Interviewer: The target is the O-spanin of an unclassified Autographiviridae phage: MLFPTMLLTSCGIGIPGELLKDCAVPYLKDGPVVNQDIIDLAIEREFALKSCNVDKKALREFVKKHPKLREK

The starting nanobody, numbered sequentially along its chain, is: QVQLQESGGGLVQAGGSLKLSCTASGLISSIRTMGWFRQIARKKREFVASIKVIYGLTNYLDSVKGRFIISRDDAKNTLYLQMNSLKPEDTAVYYCAAMARDPATLDGGYEVYWGQGTQVTVSS

Co-folded model of the target and the binder:
Amino acid sequence: MLFPTMLLTSCGIGIPGELLKDCAVPYLKDGPVVNQDIIDLAIEREFALKSCNVDKKALREFVKKHPKLREK
Amino acid sequence: QVQLQESGGGLVQAGGSLKLSCTASGLISSIRTMGWFRQIARKKREFVASIKVIYGLTNYLDSVKGRFIISRDDAKNTLYLQMNSLKPEDTAVYYCAAMARDPATLDGGYEVYWGQGTQVTVSS
Repeated sequence: MLFPTMLLTSCGIGIPGELLKDCAVPYLKDGPVVNQDIIDLAIEREFALKSCNVDKKALREFVKKHPKLREK
Repeated sequence: QVQLQESGGGLVQAGGSLKLSCTASGLISSIRTMGWFRQIARKKREFVASIKVIYGLTNYLDSVKGRFIISRDDAKNTLYLQMNSLKPEDTAVYYCAAMARDPATLDGGYEVYWGQGTQVTVSS
């Protein structure tokens, strides 16, 4: 197994750019805010976090399938 | 900018199956993630499942793993939830959700859009 060549020299293998984007952060809409809007925002931010964690899981699988990349 | 319409809810016996649909319209190219939430009576809305648009990656609430399957038909812009081995505890209003990039925000923020919900009732 050629472990040293599996490292950062894999420049020809593109990491999917969508997986590298910052996590989505939903914000309150402009205008007056009532308590239900805060509850809805908490749910929407949970959704955003779960979506972002799925991207991290996919990155771990990408690294696993590309032995030239090193995981620490 | 995104409209969601659910369908497929109804009454089913425990152990049965039901397939929910959610059709998206409007600025659908901005959608990055779709999902299902449910609201059991007198409880907060809880996450059920999600699917990423670009790579089809899925996530599930632990209690529905192996029983529910989320999928999407790109050509029809329709999200599905196949619900198998249904239990009375699955009785809820099920909501479709879409997380989309809002092109009107200067920082590229995201907005979550909701459907009006569809009732699923599982009898003992």

Designer: All structures and binding changes here are computational predictions, not measurements.

Interviewer: The first variant makes Gly35Ser and Leu57Tyr in the binder. CDR1's Gly35 grazes target Phe47, and CDR2's Leu57 rests on target Val54. What happens?

Designer: The pair is predicted to be deleterious, so the starting design remains the current lead. Ser35 packs against target Phe47, while Tyr57 leaves Val54 for target Lys57 and Ala58. Giving up a hydrophobic contact or crowding Phe47 could be responsible.

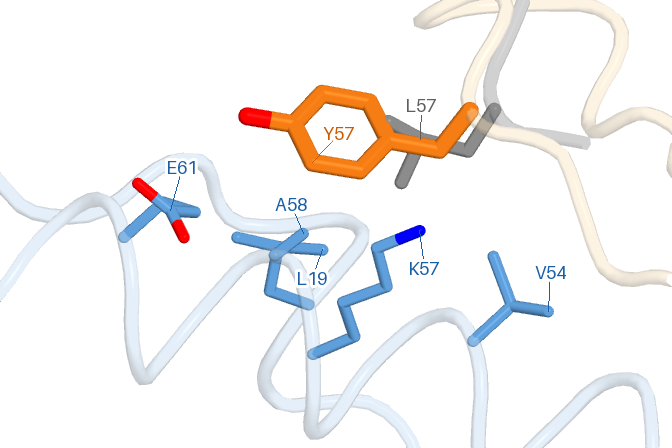
Leu57Tyr near target Val54, Lys57 and Ala58, with the old side chain gray, the new one orange and target residues blue. Each close-up shows one of several predicted models, with close polar atoms joined by dashes; the description keeps to bonds found in a majority of the models.

Interviewer: What about Asp107Thr and Tyr110Gln in CDR3? Asp107 has no lasting contact, and Tyr110 lies against target Ala24.

Designer: That is predicted to be neutral, and neither is kept. Thr107 stays unengaged and Gln110 still covers Ala24, suggesting that this contact doesn't require an aromatic ring.

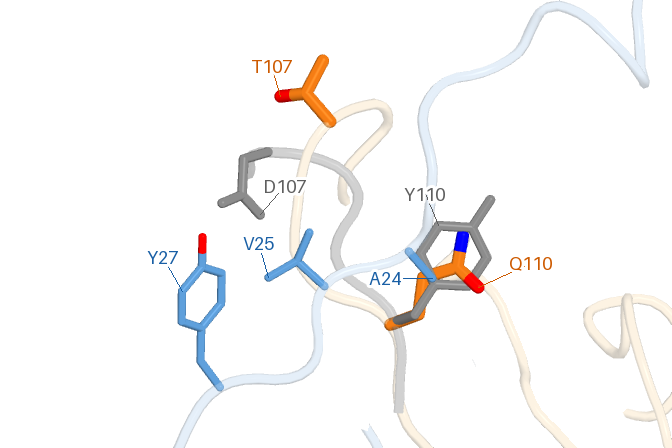
Tyr110Gln and Asp107Thr, with target Ala24, Val25 and Tyr27.

Interviewer: Next come Ser50Tyr and Lys52Ala in CDR2. Ser50 brushes target Phe47, while Lys52 hydrogen-bonds to target Ser51 and forms a salt bridge with Asp55.

Designer: They are predicted to be strongly deleterious, with no reliable binding arrangement emerging. Alanine can make neither of lysine's polar interactions, and tyrosine may be too bulky beside Phe47.

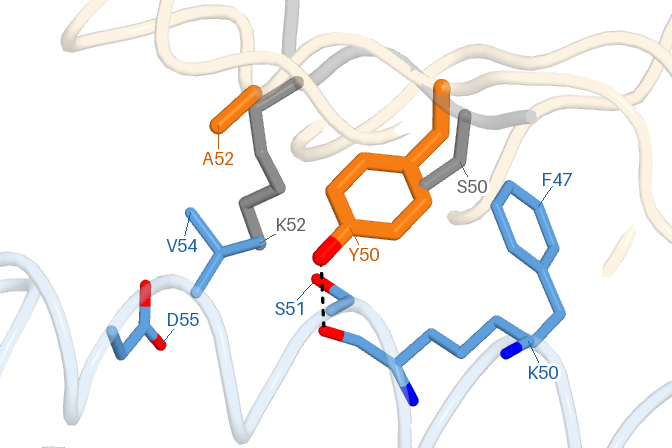
Ser50Tyr and Lys52Ala, with target Phe47, Ser51 and Asp55.

Interviewer: And Tyr110Arg with Val112Asp? Tyr110 covers target Ala24, and Val112, also in CDR3, packs against target Glu44 and Phe47.

Designer: This variant is also predicted to be strongly deleterious, and its placement is uncertain. Aspartate would put a negative charge beside Glu44 and a hydrophobic ring, a plausible penalty, though the arginine may contribute.

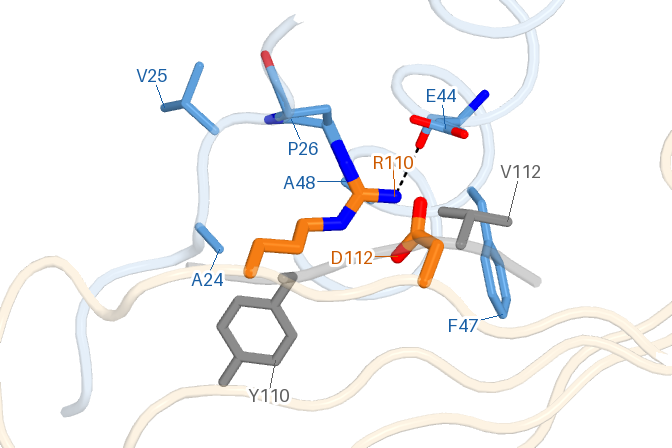
Tyr110Arg and Val112Asp, with target Ala24, Glu44 and Phe47.

Interviewer: In CDR1, Ile28 has no steady partner, and Arg32 forms a salt bridge with target Glu18 while sitting near target Lys21. How do Ile28Val and Arg32Ser fare?

Designer: They are predicted to be neutral, so the current lead stands. Neither new residue engages the target consistently. Losing the salt bridge may be offset by relieving repulsion from Lys21.

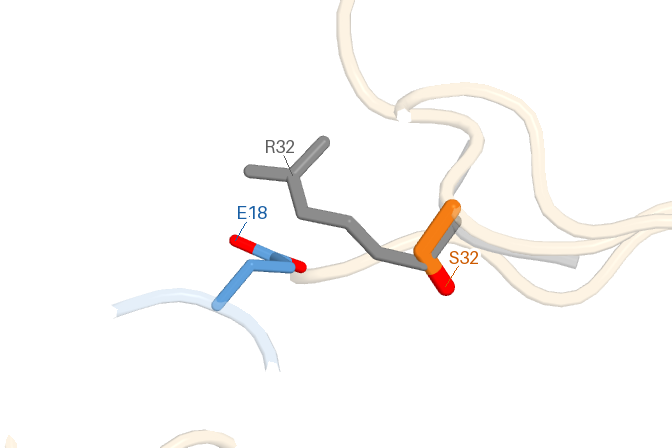
Arg32Ser, with target Glu18.

Interviewer: Take Gly35Arg with Val112Asn. Glycine only skims target Phe47, while valine packs on that ring and on Glu44.

Designer: The combination is predicted to be highly deleterious, leaving no trustworthy pose. Arginine probably needs more room than glycine leaves, and asparagine is a polar substitute for valine's greasy surface.

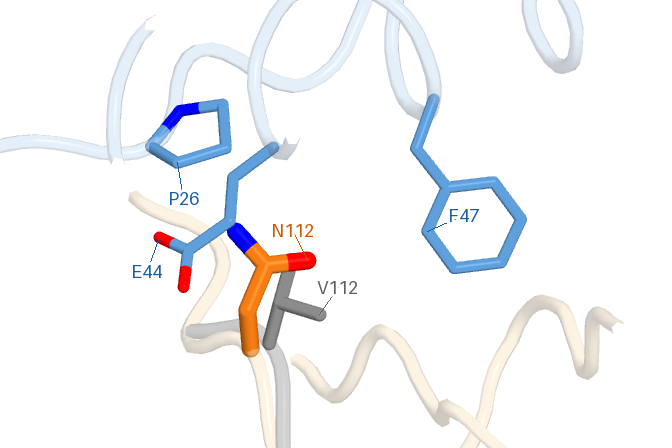
Val112Asn laid onto the earlier design's pose, with target Pro26, Glu44 and Phe47.

Interviewer: How about Ala98Tyr and Met99Trp in CDR3? Ala98 grazes target Phe47, and Met99 nestles among target Ala24, Phe47 and Ala48.

Designer: These are predicted to be severely deleterious, and the complex can't be placed with confidence. Two large rings may overfill a space that suits smaller side chains.

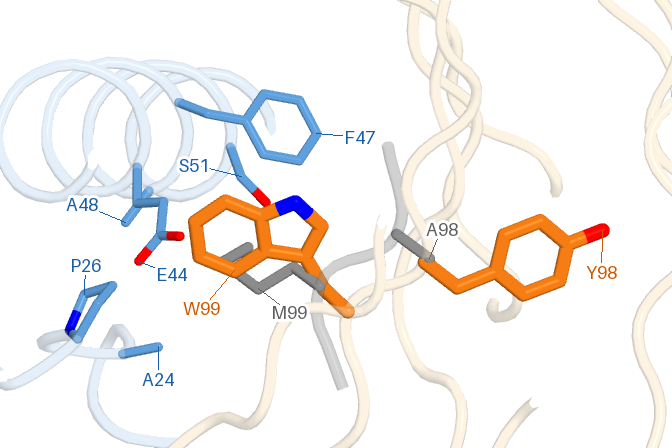
Met99Trp and Ala98Tyr, with target Ala24, Phe47 and Ala48.

Interviewer: Then Met34Leu and Met99Leu. CDR1's Met34 has only marginal contact with target Phe47, and Met99 fills that site among Ala24, Phe47 and Ala48.

Designer: This pair is predicted to be beneficial and becomes the current lead. Both leucines keep the same partners, so the contacts alone don't explain the gain. Leucine is less flexible than methionine and may fit at a lower entropic cost, at either position.

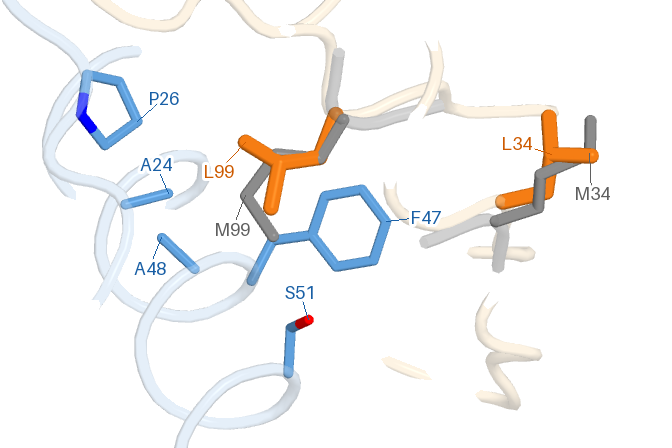
Met99Leu and Met34Leu, with target Ala24, Phe47 and Ala48.

Interviewer: On that background, what do Thr58Phe and Tyr110Ile do? CDR2's Thr58 brushes target Val54, and Tyr110 rests on target Ala24.

Designer: They are predicted to be deleterious. Phe58 stays marginal, Ile110 reaches target Pro26 as well as Ala24, and binder Lys52 picks up Val54. However, binder Leu99 loses Ala24 and binder Ile54 loses target Glu18, which may outweigh those additions.

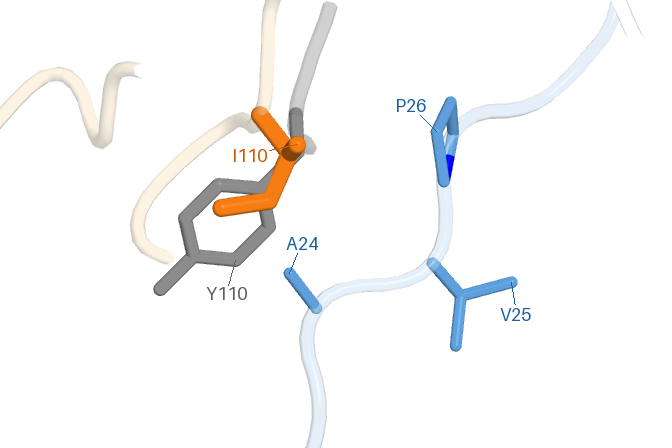
Tyr110Ile, with target Ala24, Val25 and Pro26.

Interviewer: Next are Gly35Val, at the glycine skimming target Phe47, and Glu111His, at a CDR3 residue lying against target Lys29.

Designer: Together they are predicted to be strongly deleterious. His111 packs on target Tyr27 and Lys29 and hydrogen-bonds to the Tyr27 backbone, while Val35 presses on target Phe47. The pose shifts, separating binder Thr33 from target Ser51 and binder Ala97 from that phenylalanine. I suspect valine acts as a wedge, though its effect isn't isolated.

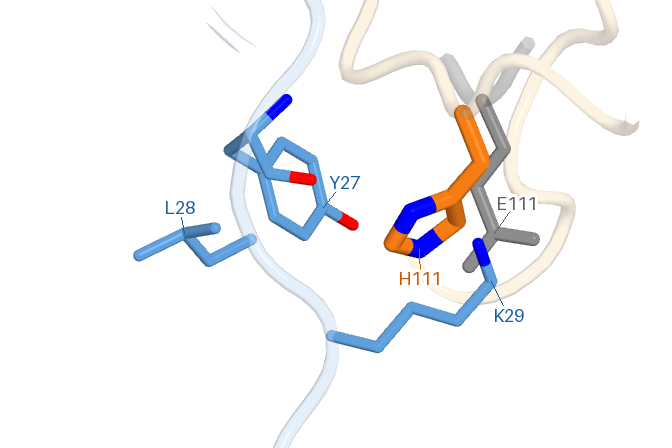
Glu111His, with target Tyr27, Leu28 and Lys29.

Interviewer: Arg32 and Lys52 form salt bridges with target Glu18 and Asp55, respectively. What follows from Arg32Asn and Lys52Tyr?

Designer: The variant is predicted to be highly deleterious. Asn32 hydrogen-bonds to target Ser51, and Tyr52 packs on Val54 and hydrogen-bonds to Asp55, but both salt bridges disappear. Binder Tyr55 also loses Glu18, and binder Asn59 loses Val54. Since the variant with Ser32 was tolerated, the charge at 52 is probably the greater loss.

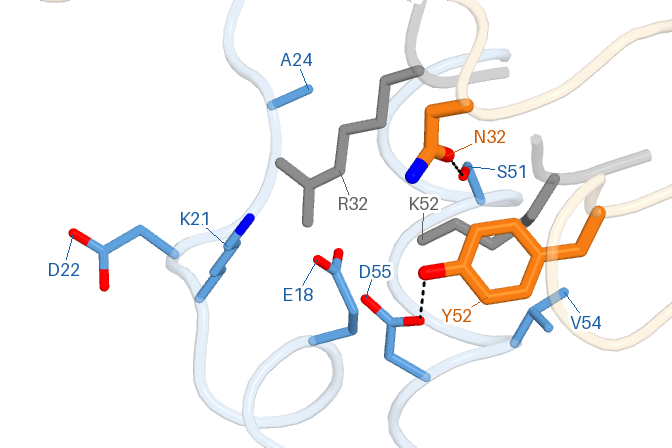
Lys52Tyr and Arg32Asn, with target Glu18, Ser51, Val54 and Asp55.

Interviewer: Consider Gly35Tyr and Tyr110Lys, where the old residues graze target Phe47 and cover target Ala24.

Designer: That is predicted to be severely deleterious, with no dependable pose. Every variant enlarging position 35 has fared worse, which suggests that space matters there, although each carried a second replacement.

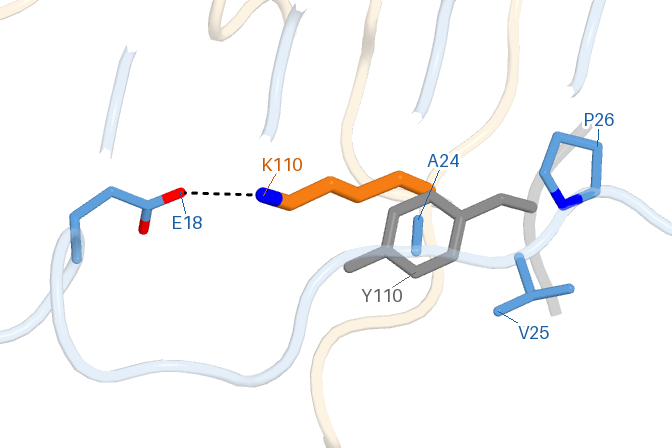
Tyr110Lys, with target Ala24, Val25 and Pro26.

Interviewer: What about Gly56Val and Val112Ile? CDR2's Gly56 just reaches target Leu2, and Val112 sits against target Glu44 and Phe47.

Designer: They are predicted to be strongly deleterious. Ile112 keeps both partners and Val56 has none, but the pose moves. New contacts form with target Leu2 and Phe3, while binder Leu99 loses Ala48, binder Tyr55 loses Glu18 and binder Asn59 loses Val54. Either isoleucine's extra carbon doesn't fit, or CDR2 needs glycine's backbone freedom, or both.

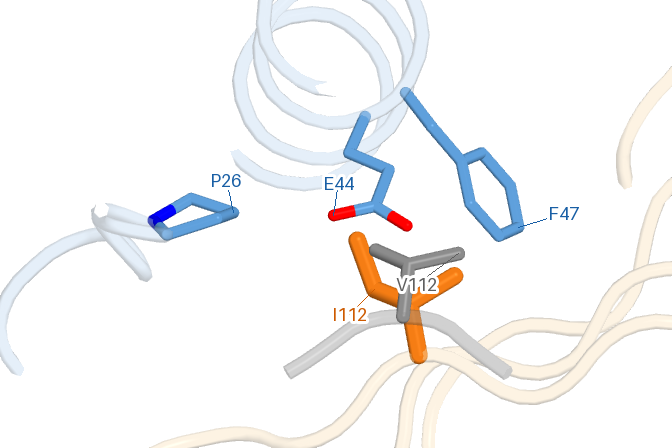
Val112Ile, with target Pro26, Glu44 and Phe47.

Interviewer: Now Ala98Ile and Leu99Gln. Ala98 brushes target Phe47, and Leu99 contacts target Ala24, Phe47 and Ala48.

Designer: The pair is predicted to be deleterious. Ile98 remains peripheral, and Gln99 keeps only Phe47. A polar amide likely suits the two alanines less well than leucine does.

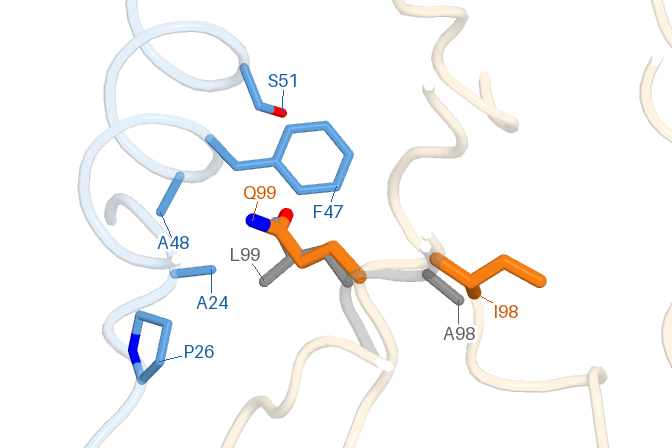
Leu99Gln and Ala98Ile, with target Ala24, Phe47 and Ala48.

Interviewer: And Tyr55Gly with Gly109Arg? CDR2's Tyr55 packs on target Pro16, Glu18 and Leu19, while CDR3's Gly109 has no stable contact.

Designer: This is predicted to be beneficial, and both replacements enter the current lead. Gly55 gives up tyrosine's contacts, but Arg109 lies against target Tyr27, and binder Lys52 gains a salt bridge to Glu18. Arginine pairs well with aromatic rings, and removing tyrosine may let CDR2 settle differently, so either could help.

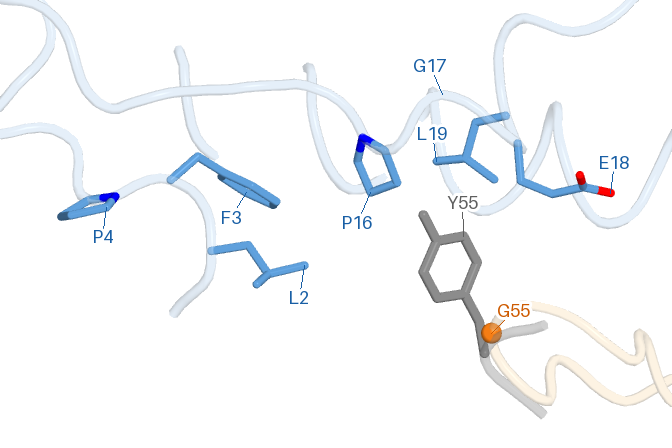
Tyr55Gly, with target Pro16, Glu18 and Leu19.

Interviewer: From there, take Arg109Asn and Val112Tyr. Arg109 leans on target Tyr27, and Val112 now touches target Pro26, Glu44 and Phe47.

Designer: They are predicted to be highly deleterious. Asn109 lets go of Tyr27, while Tyr112 keeps valine's partners. Binder Arg32 loses its links to target Asp55 and the Asp22 backbone, Lys52 loses its bridge to Glu18, and binder Arg101 comes near the like charge of target Lys21. The larger ring may disturb how the binder sits, compounding the lost Tyr27 contact.

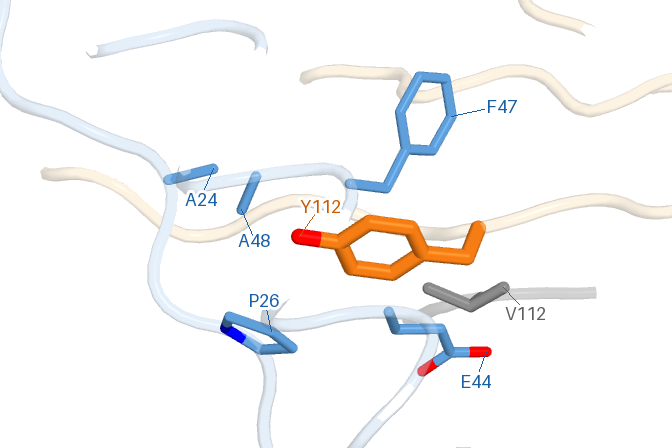
Val112Tyr, with target Pro26, Glu44 and Phe47.

Interviewer: What of Thr33Ser and Arg109Phe? CDR1's Thr33 packs on target Phe47 and Ser51 and hydrogen-bonds to the latter, and Arg109 contacts target Tyr27.

Designer: These are predicted to be deleterious. Ser33 keeps the hydrogen bond and Phe47 but no longer packs on Ser51, and Phe109 still meets Tyr27. The same Arg32 and Lys52 interactions vanish again. Threonine's methyl group or arginine's charge may help hold that arrangement.

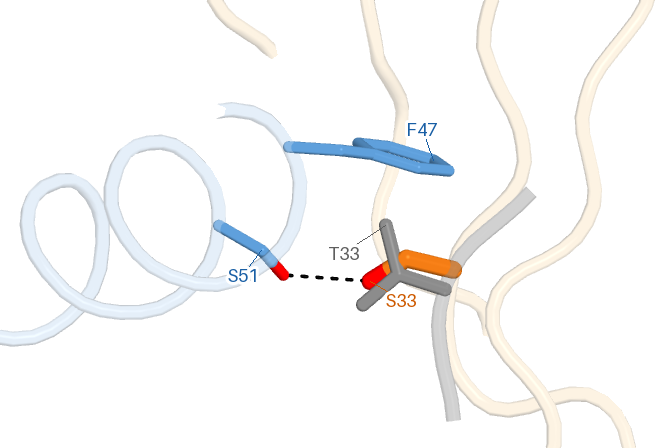
Thr33Ser, with target Phe47 and Ser51.

Interviewer: How do Gly55Leu and Glu111Tyr compare? Gly55 has no steady partner, and Glu111 lies against target Lys29.

Designer: They are predicted to be beneficial and are carried forward. Leu55 restores packing on target Pro16, Glu18 and Leu19, and Tyr111 spreads across target Tyr27, Leu28 and Lys29. Binder Lys52 trades its Glu18 bridge for hydrogen bonds and packing with Ser51. Broader coverage of both patches probably explains the gain.

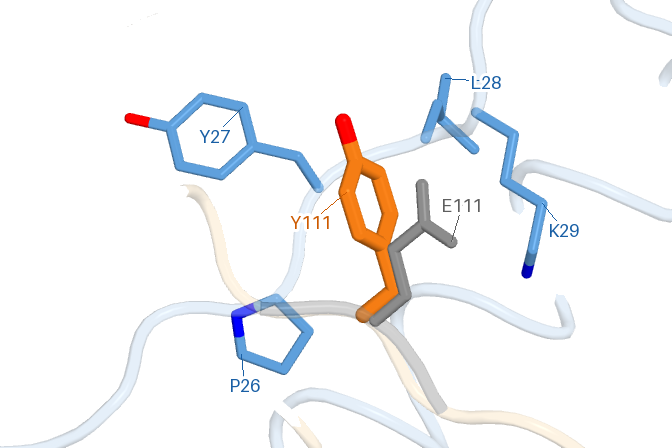
Glu111Tyr, with target Tyr27, Leu28 and Lys29.

Interviewer: Which design is best overall?

Designer: That last one, carrying Met34Leu, Tyr55Leu, Met99Leu, Gly109Arg and Glu111Tyr. It is predicted to bind far better than the start, with a confidently modelled interface.

Its sequence is: QVQLQESGGGLVQAGGSLKLSCTASGLISSIRTLGWFRQIARKKREFVASIKVILGLTNYLDSVKGRFIISRDDAKNTLYLQMNSLKPEDTAVYYCAALARDPATLDGRYYVYWGQGTQVTVSS

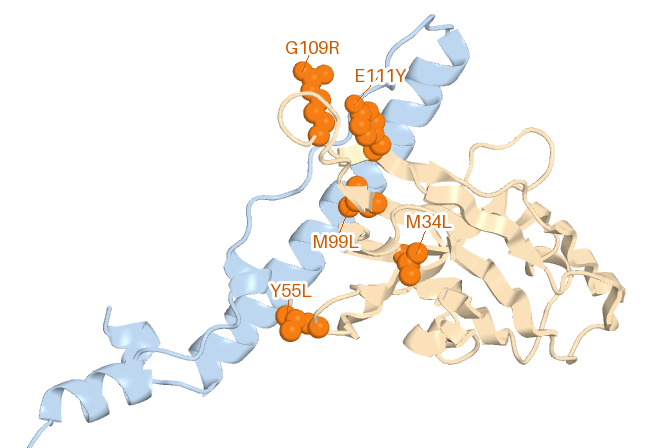
The whole final complex, with the target pale blue, the binder pale orange and side chains that differ from the start as orange spheres.

Interviewer: So what does this target want from a binder?

Designer: The predictions favor a snug, largely hydrophobic surround for target Phe47, made from binder Thr33, Phe37, Phe47, Ala97, Leu99 and Val112, with Gly35 leaving room. Binder Trp114 extends that surface over target Ile43 and Glu44.

They also favor a positive side chain at binder position 52, facing target Ser51 and Asp55, and leucines at 55 and 57 against target Leu19 and Val54. Along the target loop from Ala24 to Lys29, they favor Arg109 and a broad ring at 111, while binder Tyr110 and Val112 supply backbone hydrogen bonds.

They argue against enlarging binder positions 35 and 98, putting very bulky or polar residues at 99, removing the charge at 52, or replacing Val112, even with isoleucine. Because the replacements all came in pairs, each of these preferences is an inference.